# Designing a minibinder against a putative pre-16S rRNA nuclease

The target is a putative pre-16S rRNA nuclease from Alphaproteobacteria.

Target sequence: MANIAIEEIAAVLAEGQVVAGLDLGTKTIGVAVSDQRLSLASPRPVIRRTKFTADAEALLGLLKKENAGAIVLGLPLNMDGTEGPRAQATRAFARNLAQKTAIPITFWDERLSTVAAERSLLERDVSRAKRADRIDSAAAAFILQGVLDRIYSAGM

Starting binder sequence: MTVLEQIYEIVKKAKSPEDAERRFEEFLRKNLSKSKDGRLGGNTPRFILHMFKVALYIFFDVSQ

A model of the two together, with the target as the first chain:
């Protein structure tokens, strides 16, 4: 669907809708959703990737249940701002998803967040929990929180 | 030790989500009262709360 700017997210949401954040991995899609005030991101269970059509159906079902009105997809750019295979795969996923939903999709430059450092810490210190899936959803929550903080700052 | 590391240690050592909440409130009270701009280690109060909520999710499967 529509390619929107981060600053446009608040304007495209209907009353009561939330924002979803995604961390696209090779085996999972990390998912997070905002509260209605666009203040705090919370993780949701991952979607295990199989085939795109099944993955999109599961994702859009979850987003409908959560009343999401915008999707933010983390974009894993190289540090010099160029796109590698992961970023290209992310854009391809977004194009395919846009064919199946009217929900606006935007990207968040992962260089603007501390998600890599946070993921590294979690992987080192979360062995007691033994929940790799929770780490993937936590990454989505950190991505989405960066977006929410940007929206808050822009509204000041 | 970073603020993120401190928050994760608090939650990791807690006996329950309620215990983690009490410890986190104590951490905030001790540290934020000394801060002139409300930040800890460059982090806003909103992001600090977010870190805590994520830690609860990871260690106790608690979601909001």

Nothing here comes from a measurement; every structure and every outcome is a computed prediction.

## Design 1: R46V, V54W, F59W, S63M

Are R46V, V54W, F59W and S63M together predicted to hurt or help binding?

Prediction: They hurt, and the starting design remains the parent. The mutant has no reliable bound structure, so no single mutation can be blamed. In helix 3, valine cannot make R46's salt bridge to the target's D149, and tryptophan may be too bulky where V54 meets the target's A138 and F142.

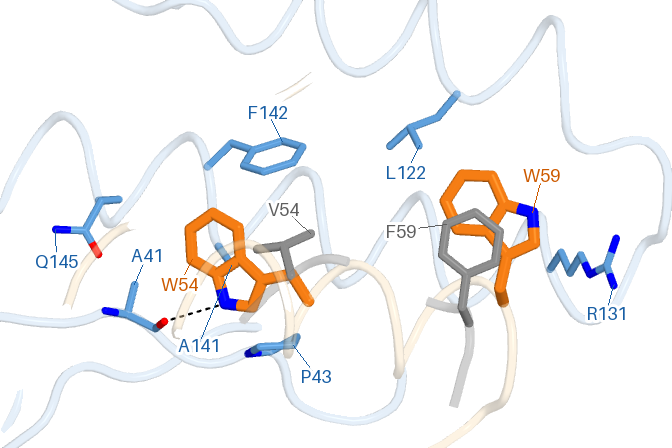
V54W and F59W near the target's L122, A141 and F142, with old side chains in gray, new ones in orange and target residues in blue. Throughout, dashed lines are the polar contacts of just the one model drawn; the text follows the consensus of the predictions, so the two can differ.

## Design 2: L4F

Would L4F be expected to bind any differently from the parent?

Prediction: Yes, more strongly, and this becomes the parent. In helix 1, leucine rests against the target's E118 and L121. Phenylalanine keeps both and also reaches L122 and F142, probably filling this largely hydrophobic patch better.

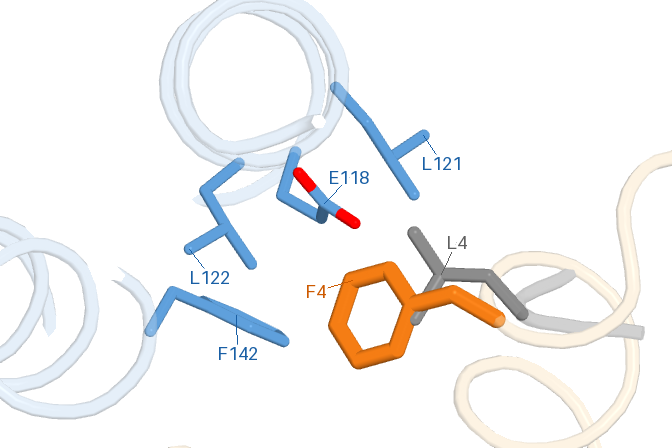
L4F with the target's E118, L121, L122 and F142.

## Design 3: M51F

Is M51F tolerated without loss of predicted affinity?

Prediction: No, much affinity is lost, and the mutation is dropped. In helix 3, methionine only grazes the target's F142, whereas phenylalanine lies against E118, L121, L122 and F142. The binder's F4 loses the last three of these, suggesting that the two rings compete for one space.

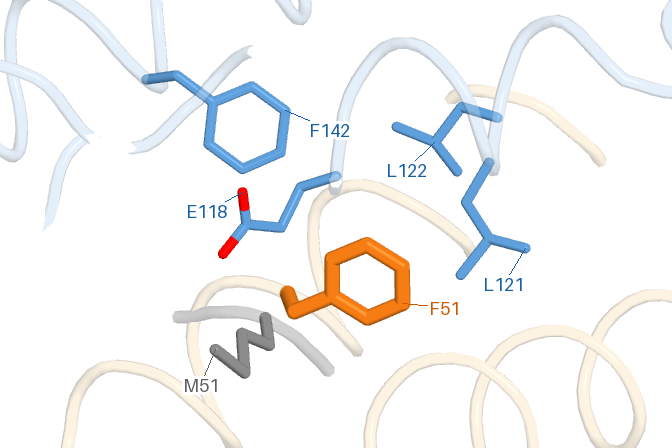
M51F with the target's E118, L121, L122 and F142.

## Design 4: I58V

How does predicted affinity change with I58V?

Prediction: It holds about steady, and the parent stays. This helix 3 residue keeps its contacts with the target's L122 and I135 and its backbone hydrogen bond to R134. It trades packing against R134 and A138 for R131, so a slightly smaller branched side chain seems adequate.

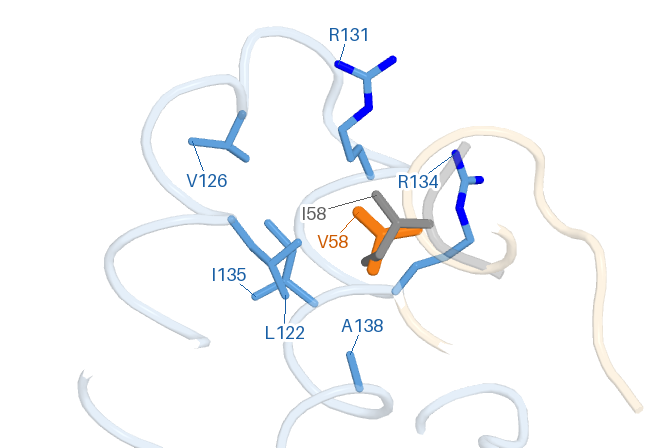
I58V with the target's L122, R131, R134, I135 and A138.

## Design 5: F4L, Y8L, I58A, D61Y

F4L, Y8L, I58A and D61Y: keep or toss, going by predicted binding?

Prediction: Toss; binding worsens greatly. No dependable complex emerges. The binder's F4, Y8 and I58 all touch the target's L122 in the parent, and shrinking them together may strip that patch of its cover. The loop mutation D61Y, beside the target's R134, could also contribute.

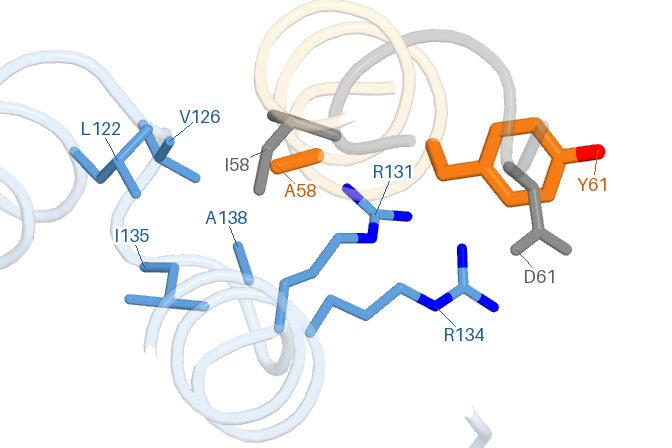
I58A and D61Y with the target's L122, R134, I135 and A138.

## Design 6: H50F

Is H50F predicted to hurt or help binding?

Prediction: It helps, and is carried forward. Histidine in helix 3 hydrogen-bonds to the target's Q145 and to the backbone of A41 and A141. Phenylalanine gives up these bonds but still nestles among A41, A141, F142 and Q145. This mostly nonpolar site apparently favors a hydrophobic ring over a polar one.

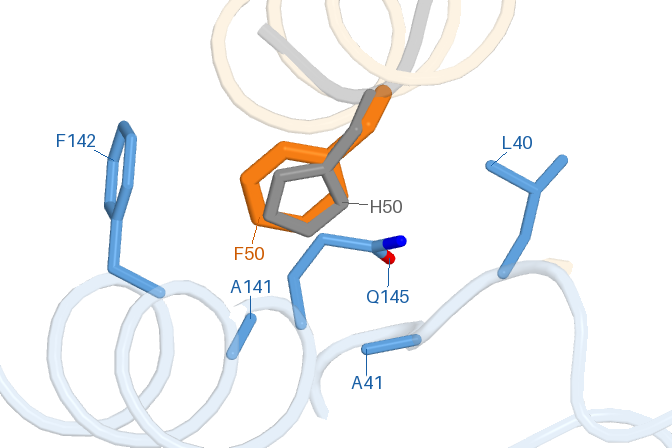
H50F with the target's A41, A141, F142 and Q145.

## Design 7: F50S

Would F50S be expected to bind any differently from the parent?

Prediction: Yes, more weakly, so F50 stays. Serine touches only the target's Q145, losing A41, A141 and F142. It is probably too small and polar to fill the site.

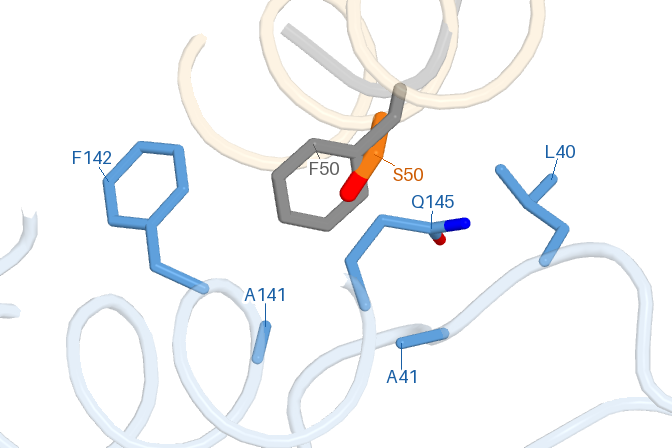
F50S with the target's A41, A141, F142 and Q145.

## Design 8: M1Q

Is M1Q tolerated without loss of predicted affinity?

Prediction: Yes, with affinity essentially unchanged, and the parent stays. Neither side chain at the binder's N-terminus makes lasting contact with the target.

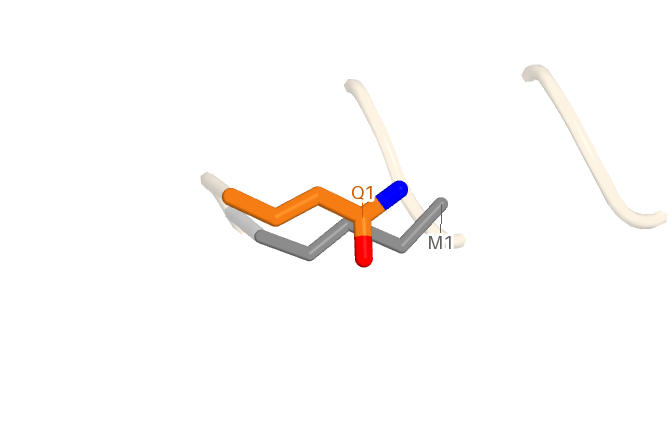
M1Q, with no target residue near enough to be drawn.

## Design 9: S63E

How does predicted affinity change with S63E?

Prediction: It stays about level, and the mutation is not adopted. Both side chains in the binder's C-terminal loop only brush the target's P43 and R44. The added negative charge forms no salt bridge with that arginine.

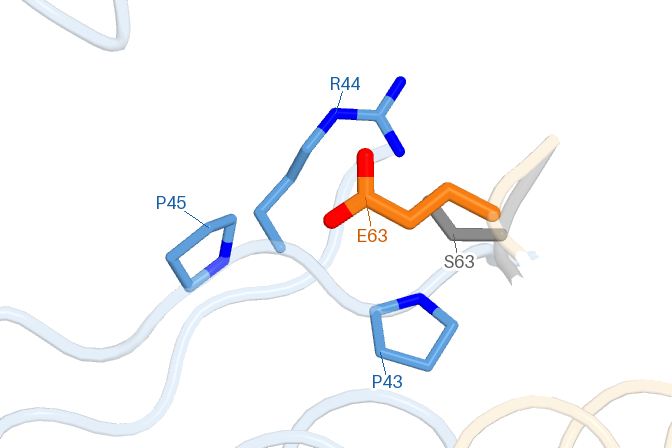
S63E with the target's P43, R44 and P45.

## Design 10: Y57K

Y57K: keep or toss, going by predicted binding?

Prediction: Toss; binding worsens sharply. Tyrosine in helix 3 lies against the target's P43, R134 and S137, while the lysine mutant has no credible bound arrangement. Losing the flat ring and placing a positive charge near R134 are both plausible causes.

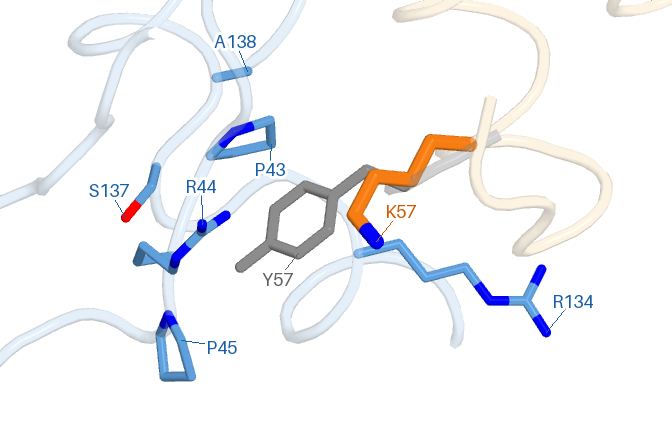
Y57K with the target's P43, R134 and S137.

## Design 11: Y57F

Is Y57F predicted to hurt or help binding?

Prediction: Neither, so Y57 stays. Phenylalanine preserves the contacts with the target's P43, R134 and S137 and adds R44. Taken with Y57K, this suggests that the ring matters and the hydroxyl is dispensable.

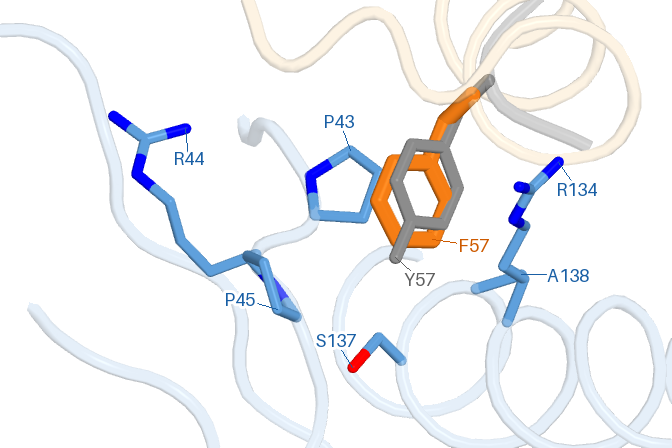
Y57F with the target's P43, R44, R134 and S137.

## Design 12: Y8D, K12R, F50Y, Y57F

Would a design with Y8D, K12R, F50Y and Y57F be expected to bind any differently from the parent?

Prediction: Yes, far more weakly, and it is discarded. No trustworthy complex is found. Y57F is neutral alone, which casts suspicion on the others without singling one out. Y8D replaces a hydrogen bond to the target's D125 with a like charge, K12R alters a salt bridge partner of D125, and F50Y brings a hydroxyl into a mostly nonpolar site.

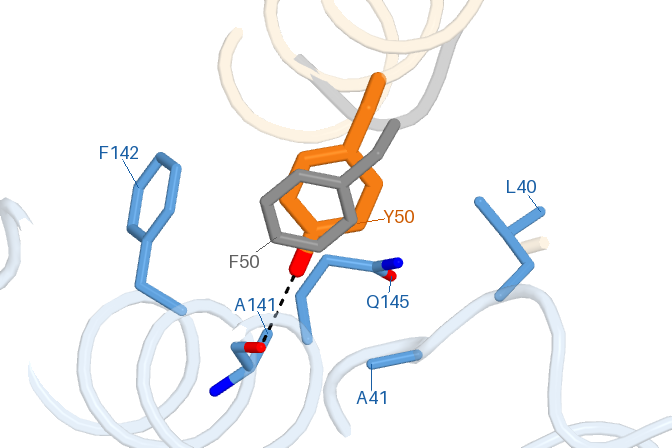
F50Y with the target's A41, A141, F142 and Q145.

## Design 13: L49F

Is L49F tolerated without loss of predicted affinity?

Prediction: Yes, affinity is about the same, and the parent stays. Leucine in helix 3 skims the target's L40, and phenylalanine meets it more fully. The binder's R46 loses its own contact with L40, so the changes may cancel.

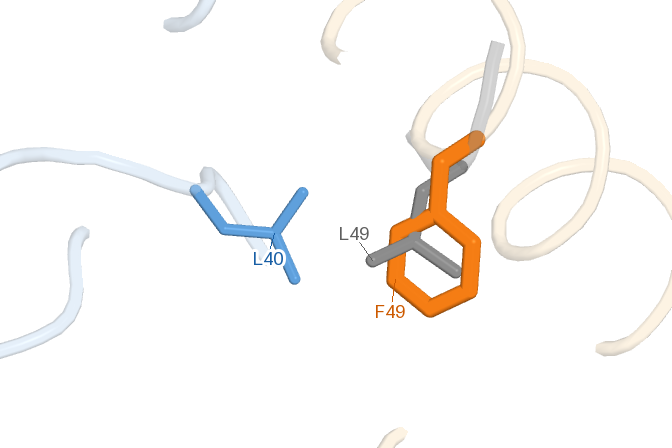
L49F with the target's L40.

## Design 14: F47Q

How does predicted affinity change with F47Q?

Prediction: It holds roughly steady, and the mutation is set aside. Phenylalanine in helix 3 rests on the target's F142 and Q145. Glutamine instead touches and hydrogen-bonds to D149, which may make up for the lost packing.

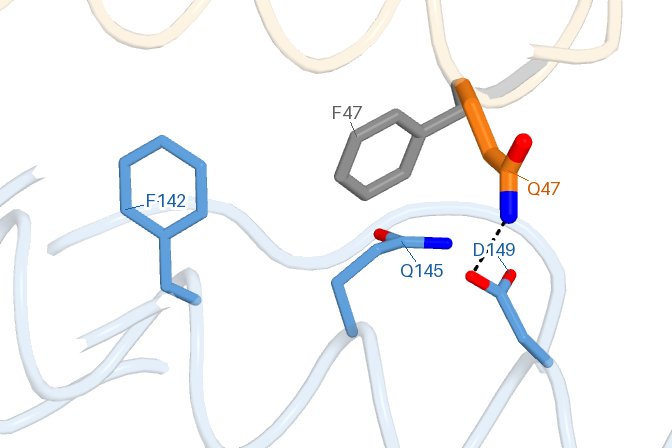
F47Q with the target's F142, Q145 and D149.

## Design 15: Y8P

Y8P: keep or toss, going by predicted binding?

Prediction: Toss; binding becomes much worse. Tyrosine touches the target's L122 and D125 and hydrogen-bonds to the latter, but proline retains only L122. The binder's F4 also loses the target's L122 and F142. Proline lacks a backbone NH, so it may distort helix 1 as well.

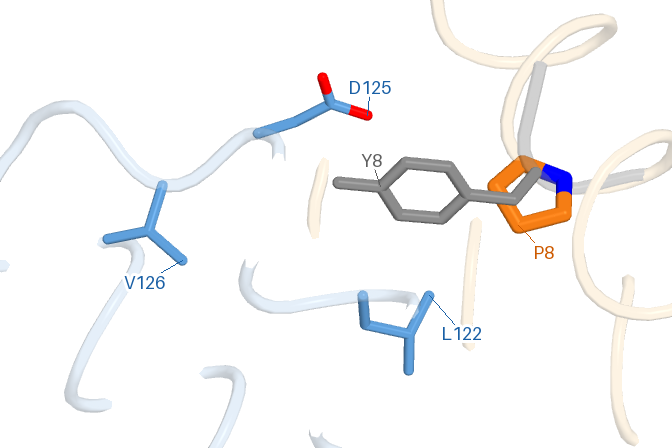
Y8P with the target's L122, D125 and V126.

## Design 16: T2R, F47Y, F59L, Q64E

Are T2R, F47Y, F59L and Q64E together predicted to hurt or help binding?

Prediction: They help, and all four enter the new parent. Near the N-terminus, threonine has no lasting target contact, whereas arginine forms a salt bridge with the target's E118. Y47 keeps the packing against the target's F142 and Q145 and adds a hydrogen bond to T114.

The binder's L59 loosens the contact that F59 has with the target's R131, and E64 remains peripheral. The binder's D61 also gains a salt bridge to the target's R134. The new polar contacts could explain the gain, but no mutation can be credited individually.

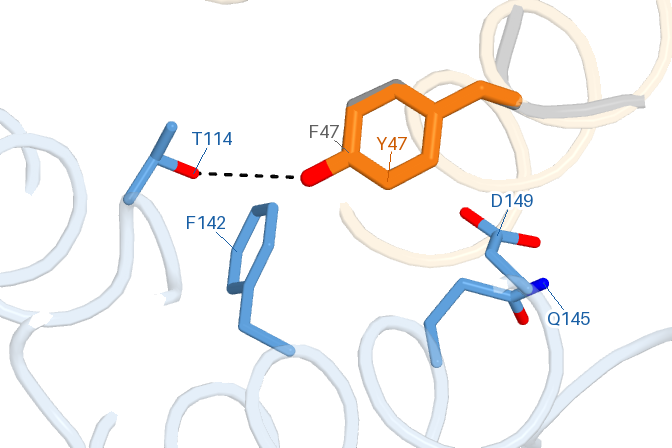
F47Y with the target's T114, F142 and Q145.

## Design 17: F4L, L49I, L59R, E64A

Would a design with F4L, L49I, L59R and E64A be expected to bind any differently from the parent?

Prediction: Yes, much more weakly, so the parent stays. F4L undoes an earlier gain and loses the target's L122 and F142. R59 sits near the like charge of the target's R131, and I49 eases off the target's L40. The binder's R2 and Y8 also lose their bonds to the target's E118 and D125, respectively. Several of these changes may share the blame.

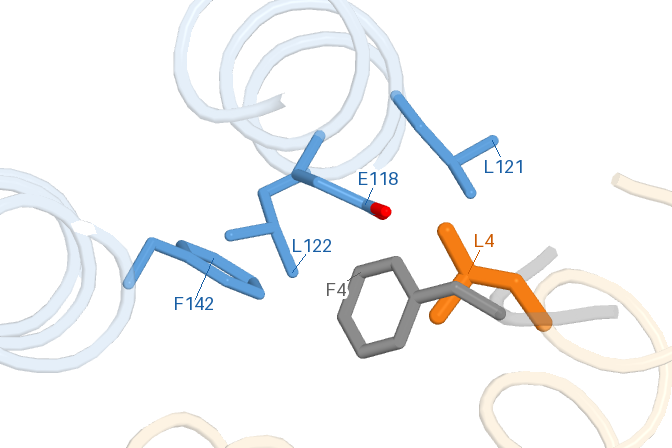
F4L with the target's E118, L121, L122 and F142.

## Design 18: D61G

Is D61G tolerated without loss of predicted affinity?

Prediction: Yes, with essentially no change, and D61 stays. Glycine gives up the packing and salt bridge with the target's R134, while the binder's S63 gains a hydrogen bond to the target's P43 backbone. This loop salt bridge seems either minor or easily replaced.

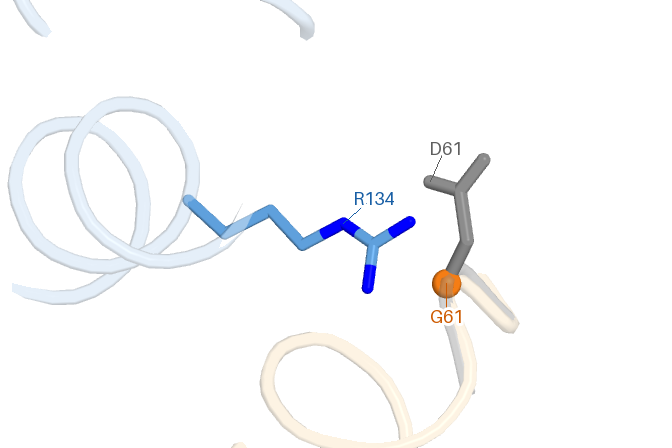
D61G with the target's R134.

## Design 19: R2F

How does predicted affinity change with R2F?

Prediction: It falls steeply, and R2 is kept. Phenylalanine loses the salt bridge to the target's E118 and finds no lasting contact in exchange. The binder's R46 and Y47 also lose some packing. The charge pair probably matters, although its loss may not explain the whole drop.

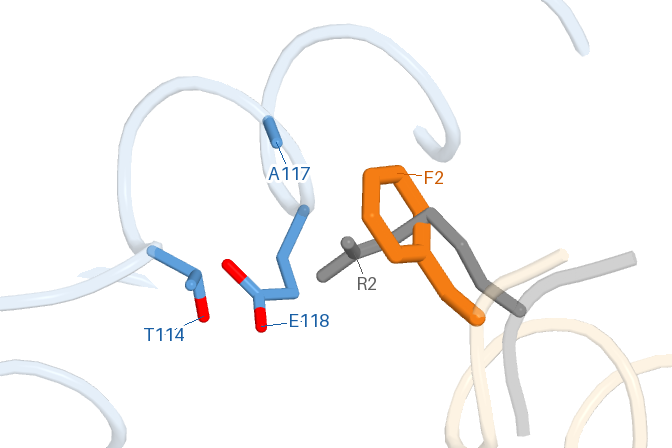
R2F with the target's T114, A117 and E118.

## The final design

Design 16 is the best overall and is predicted to bind far better than the start. It carries T2R, L4F, F47Y, H50F, F59L and Q64E.

Final binder sequence: MRVFEQIYEIVKKAKSPEDAERRFEEFLRKNLSKSKDGRLGGNTPRYILFMFKVALYILFDVSE

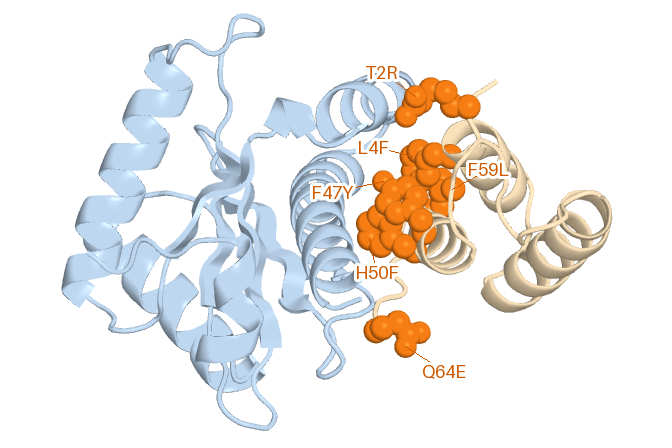
The final complex, with the target in pale blue, the binder in pale orange and side chains that differ from the start as orange spheres.

## What this target wants from a binder

The predictions favor aromatic rings at the heart of the interface. The binder's F4 covers the target's L121, L122 and F142, and its F50 sits among A41, A141, F142 and Q145. Position 57 takes tyrosine or phenylalanine against the target's P43, R134 and S137, while position 58 accepts isoleucine or valine beside L122.

Around this core, they favor partners for the target's acidic residues: R2 for E118 and Y8 for D125. The final design also pairs K12 with D125 and R46 with D149, though neither binder residue is tested alone. Binder positions 1, 47, 49, 61 and 63 each tolerate a substitution.

The predictions argue against a ring at binder position 51 that competes with F4, serine at 50, lysine at 57, proline at 8 and phenylalanine in place of R2. Positive charge at 59, near the target's R131, is also suspect, but that evidence comes only from a combination of mutations.